User: The target is a bacterial VOC family protein.

Target sequence: MTKPIPEGYHTLTTYLAVDDAEGAIDYYTRAFGAKELGRMPAPGGKIGHAELQIGDSHLMLADTFPGQSTRPPKELGGTSASLFLYVEDVDAVVQQAIDAGATVTMEVADQFWGDRFGTVTDPFGHVWSVATHIEDVPEEEMAERAKKAMAGMASS

Starting binder: MSQRELLTALSEAPDADAAERVLEEAGRPYSDDADGAERLIEDLKEAYAEAVEEADPDEDVGGIAQNGYRALFFLRQRRRRREEEAQ

Expert: All structures and binding outcomes here are predictions from modeled complexes, not measurements.

User: Binder G63, in helix 4, only grazes target Q68. Rate G63D as a replacement.

Expert: Highly beneficial, the predictions say, so this variant becomes the reference. D63 rests against target Q68 and S69 and hydrogen-bonds to the side chain and backbone of S69, probably anchoring this loop as glycine cannot. Binder A65, Q66 and R70 also gain contacts.

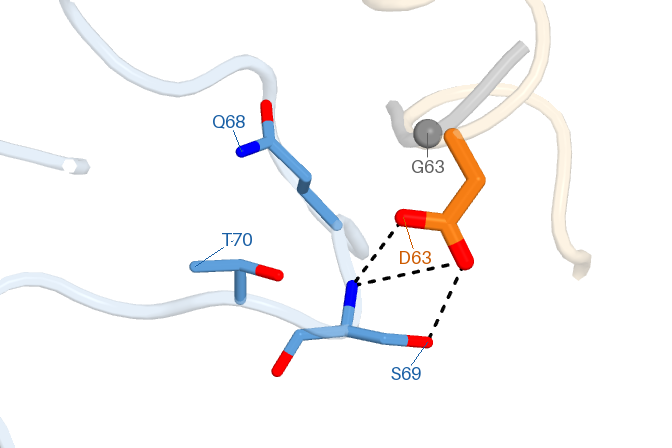
G63D beside target Q68 and S69, with the old side chain gray, the new one orange and target residues blue. In every panel, a dashed line is a polar contact in that particular model; some don't hold up in repeat predictions, and the text doesn't count them.

User: Binder Q66 touches target Y15 and Q68, while P57 has no stable contact. Would P57D with Q66G make binding worse or better?

Expert: Worse, as modeled. Glycine loses the packing and a hydrogen bond to target Y15, and binder R70 leaves target M60. Q66G is the likelier cause, though it is not isolated.

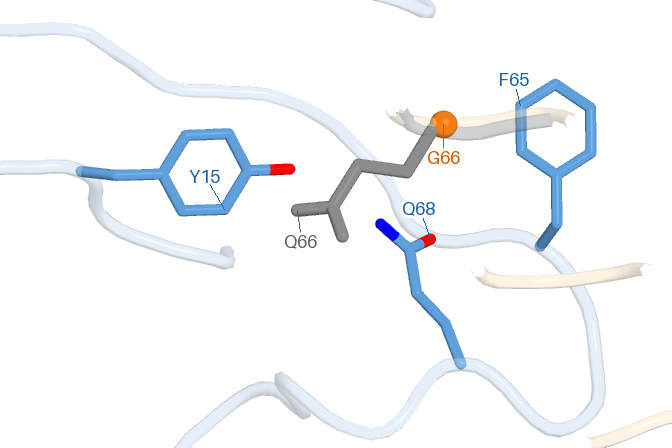
Q66G with target Y15, F65 and Q68.

User: Binder F73 lies across target G38, R39, M40, H49 and E51. Could F73Y weaken the interaction?

Expert: Unlikely; predicted binding stays similar, and the reference keeps F73. Tyrosine covers the same strand residues, suggesting that the ring does the work.

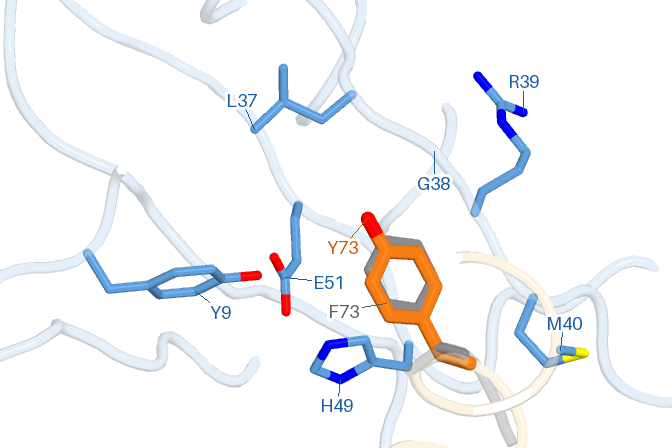
F73Y against target G38, R39, M40, H49 and E51.

User: Binder F74 just brushes target Y9 and E51. How does F74I rate?

Expert: Very harmful, by prediction. I74 has no lasting contact, and binder R70 loses target M60. Those small losses hardly explain the drop; perhaps a beta-branched side chain suits this helix poorly.

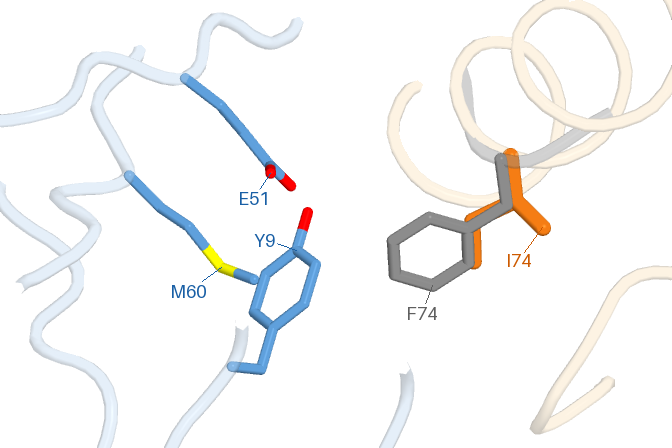
F74I near target Y9, E51 and M60.

User: Binder V52 meets target F65 and P66, D63 holds target S69, and A16 has no steady partner. Would A16L, V52L and D63G together be worse or better?

Expert: Far worse in the models, which find no reliable bound arrangement. Losing the aspartate's hydrogen bonds plausibly contributes, but either leucine may too.

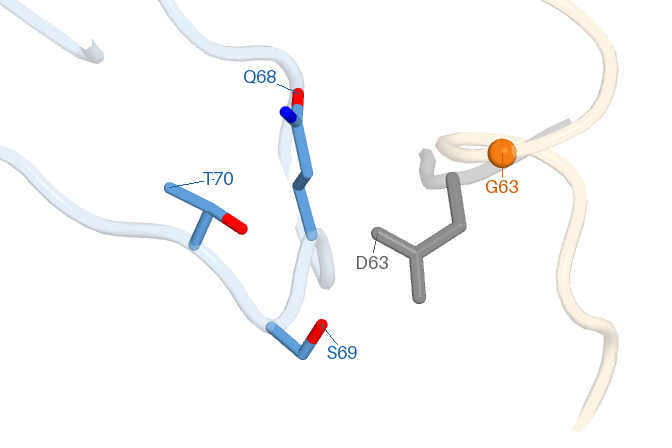
D63G beside target Q68, S69 and T70.

User: Binder R76 leans on target M40. Could R76K weaken binding?

Expert: Probably not; it is expected to stay similar, so R76 remains. Lysine still touches target M40 and adds a hydrogen bond to the backbone of target R39, with no evident benefit.

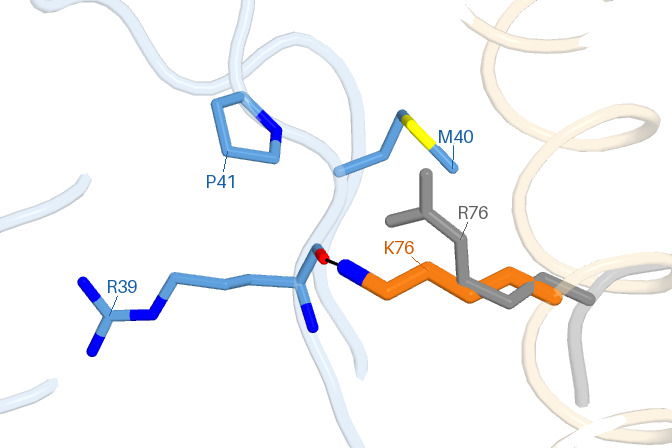
R76K with target R39, M40 and P41.

User: Binder A47 makes no regular contact, while D63 engages target Q68 and S69. Rate A47R with D63G.

Expert: Harmful, according to the models. R47 finds no partner, glycine gives up the bonds to target S69, and binder Q66 loses its bond to target Y15. This fits an anchoring role for aspartate.

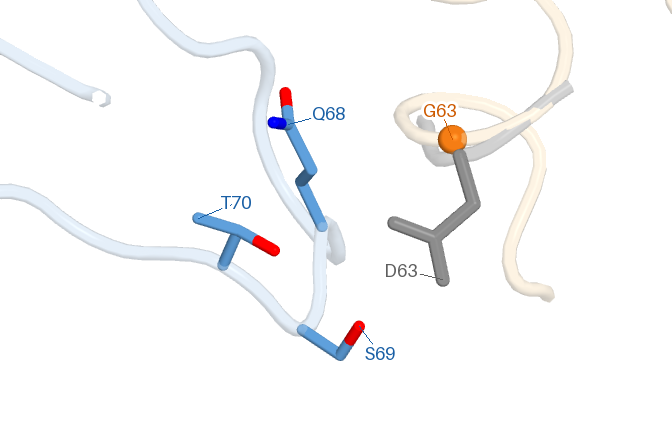
D63G next to target Q68, S69 and T70.

User: Binder V52 touches target F65 and P66, R76 touches target M40, and R79 has no stable contact. Would V52A, R76D and R79Q make binding worse or better?

Expert: Better, as predicted, and all three join G63D in the reference. A52 retains only target F65, D76 still meets target M40, and binder D17 loses its hydrogen bond to target T2. The contacts do not explain the gain, and no single replacement can take the credit.

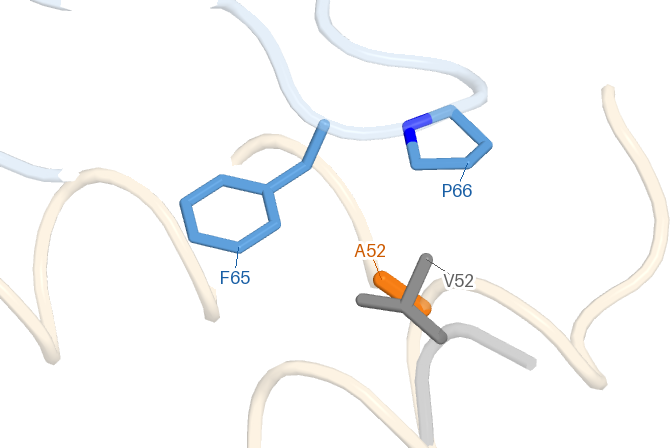
V52A beside target F65 and P66.

User: Binder G62 skims the target loop from F65 to Q68. Could G62A weaken the interaction?

Expert: Yes, weaker binding is predicted. The added methyl presses against target F65 and Q68, possibly crowding a loop that glycine lets come close.

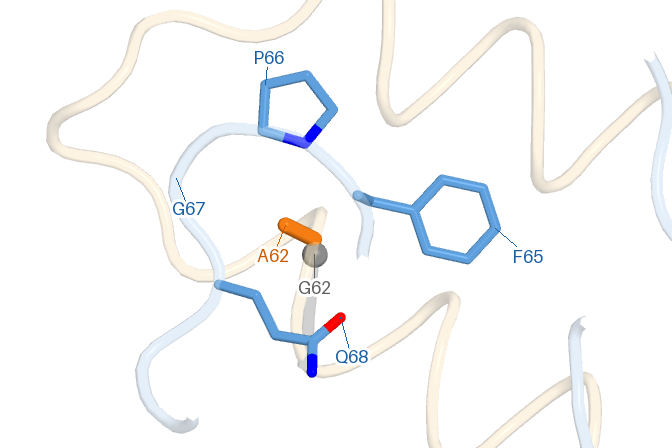
G62A against target F65, P66, G67 and Q68.

User: Binder R70 contacts target H49, L72 grazes target M40, and R80 has no steady partner. Rate R70H, L72F and R80I together.

Expert: Very harmful, the models indicate. H70 touches target H49 and M60 and hydrogen-bonds to target E51, while binder E53 reaches target P66. F72 settles on target M40 as binder I41 loses it. The added contacts do not explain the decline, though the bulkier ring may disturb the fit.

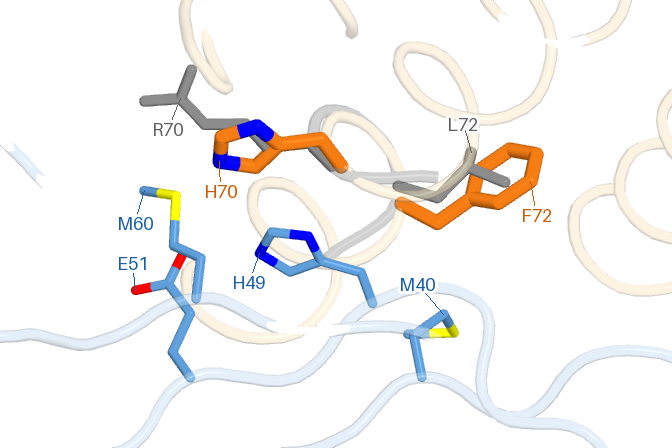
R70H and L72F with target M40, H49, E51 and M60.

User: Binder A49 meets target P43, D63 bonds to target S69, and Q66 touches target Y15 and Q68. Would A49L, D63Q and Q66W be worse or better?

Expert: Much worse, by prediction, and the binder sits differently. L49 spans target P41 to P43, W66 lies against target H49 and M60, and Q63 has no lasting contact. The larger side chains may not fit the original arrangement.

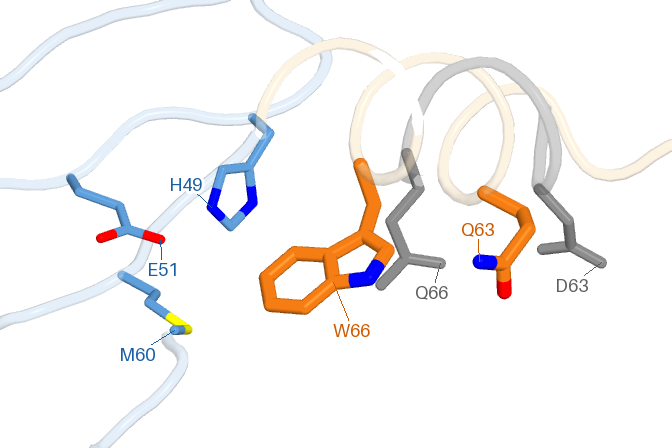
Q66W and D63Q near target H49, E51 and M60, with the old binder overlaid on the new pose.

User: Binder K45 touches target M40 and hydrogen-bonds to the backbone of target P41. P57 brushes target G67, and D63 holds target Q68 and S69. Could K45R, P57A and D63E weaken binding?

Expert: Yes, they are expected to. R45 and E63 preserve the hydrogen bonds, but E63 no longer nestles against target S69, and A57 loses target G67. Glutamate may be too long, although its effect is not isolated.

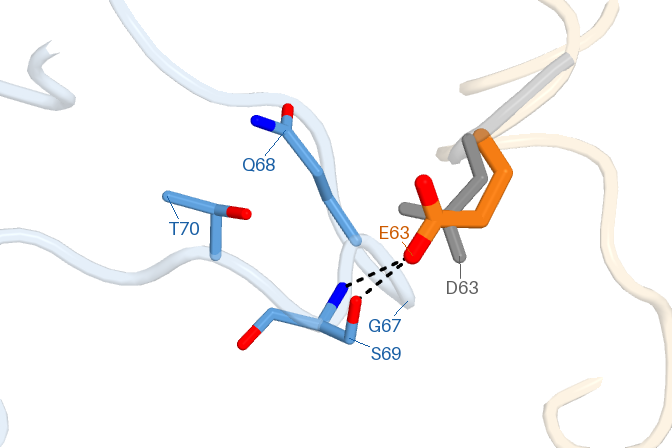
D63E beside target G67, Q68, S69 and T70.

User: Binder Y69 sits among target M40, A42, G48 and F65, with K45 and D63 placed as before. Rate K45R, D63E and Y69G.

Expert: Severely harmful in the predictions, with no dependable placement of the binder. Removing the ring probably empties a central hydrophobic contact, though the other replacements may share the blame.

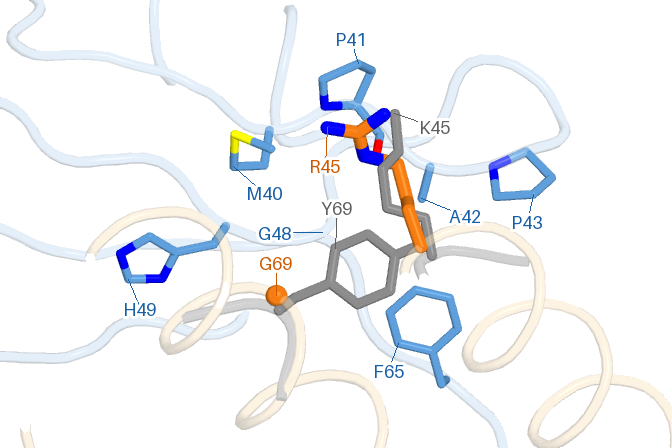
Y69G and K45R with target M40, P41, A42, G48 and F65.

User: In the current reference, binder F73 covers target G38, R39, H49 and E51. Would F73Y be worse or better here?

Expert: Neither, as modeled, so F73 stays. Tyrosine keeps those contacts and adds target M40, but its hydroxyl again seems to offer little.

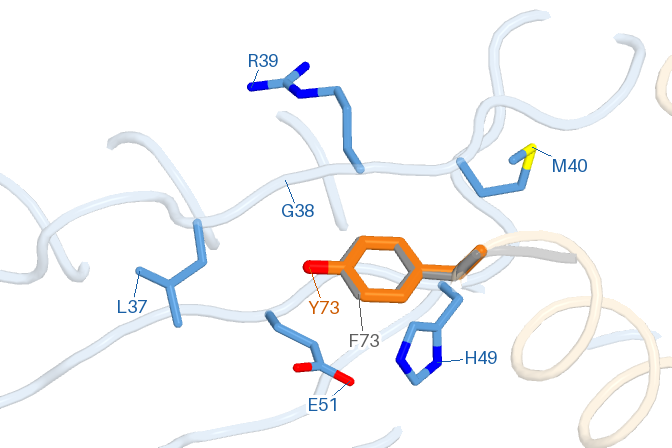
F73Y over target G38, R39, M40, H49 and E51.

User: Binder Y69 contacts target M40, A42, G48 and F65, while F74 now has no stable contact. Could Y69F with F74L weaken the interaction?

Expert: Unlikely; it is predicted to strengthen, and both enter the reference. F69 keeps the same neighbors, and L74 has no steady partner. Binder R70 gains a salt bridge to target E51 and F73 reaches target M40, though D63 slips off target Q68. The largely nonpolar site may prefer phenylalanine, and leucine suits helices better than isoleucine, but either replacement could be responsible.

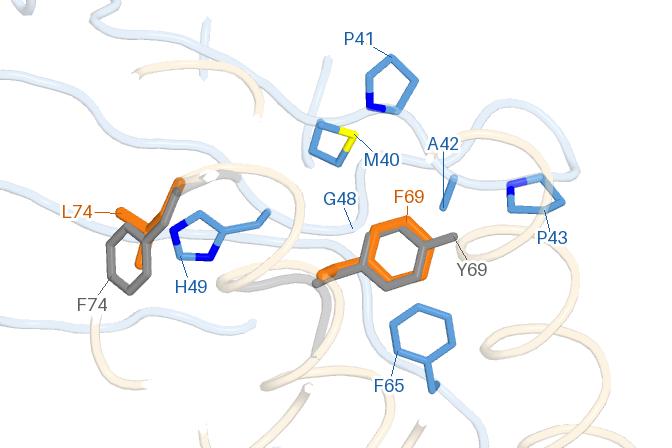
Y69F and F74L with target M40, A42, G48 and F65.

User: Binder K45 holds target M40 and P41, D63 bonds to target S69, and F69 fills that nonpolar site. Rate K45G, D63G and F69Y.

Expert: Harmful, the predictions suggest. The glycines forfeit hydrogen bonds to target P41 and S69, Y69 trades target M40 for P43, and nearby contacts rearrange. The lost polar anchors are a plausible cause.

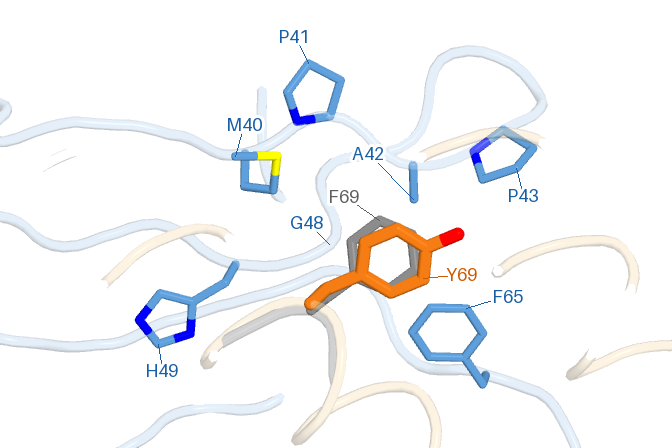
F69Y among target M40, A42, P43, G48 and F65.

User: Binder A52 touches target F65, while R70 meets target H49 and M60 and pairs with target E51. Would A52L with R70H make binding worse or better?

Expert: Worse, as computed. L52 still touches target F65, but H70 keeps only target H49. Histidine, shorter and mostly uncharged, probably cannot replace the salt bridge, though leucine's bulk may also matter.

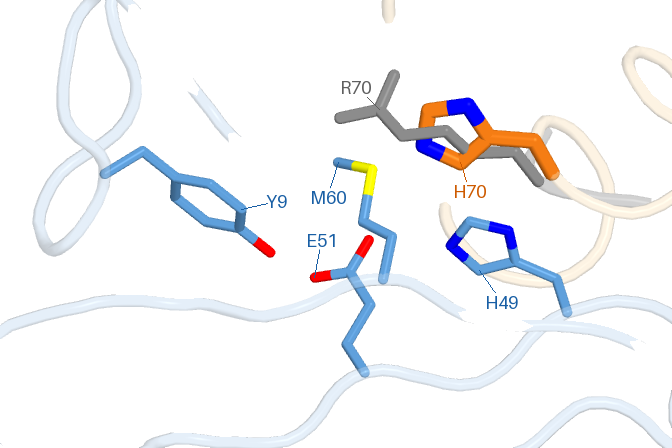
R70H near target H49, E51 and M60.

User: Which design is best overall?

Expert: The reference carrying V52A, G63D, Y69F, F74L, R76D and R79Q. It is predicted to bind far better than the start, with a confidently modeled interface.

Final binder: MSQRELLTALSEAPDADAAERVLEEAGRPYSDDADGAERLIEDLKEAYAEAAEEADPDEDVGDIAQNGFRALFLLDQRQRRREEEAQ

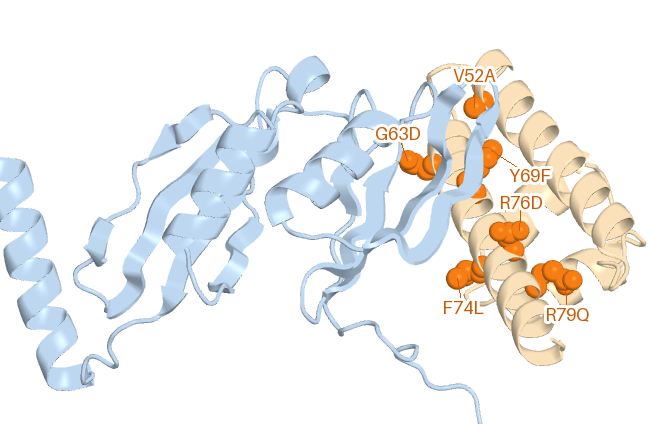
The final complex, with the target pale blue, the binder pale orange and side chains that differ from the start as orange spheres.

User: What does this target want from a binder?

Expert: The predictions favor an interface carried by binder helix 4. The clearest preference is aspartate at 63, hydrogen-bonding to target S69. Aromatic rings at 69 and 73 flank target M40, with phenylalanine at 69 in the best design and either phenylalanine or tyrosine at 73. Combined replacements also point to binder Q66 against target Y15 and Q68, R70 paired with target E51, and, from helix 3, K45 at the backbone of target P41 and a small residue at 52.

On the binder, the predictions disfavor alanine in place of G62 and isoleucine at 74. With less certainty about individual causes, they also argue against glycine at 45, 66 or 69, histidine at 70, and extra bulk at 49, 52, 63, 66 or 72, even where it adds contacts.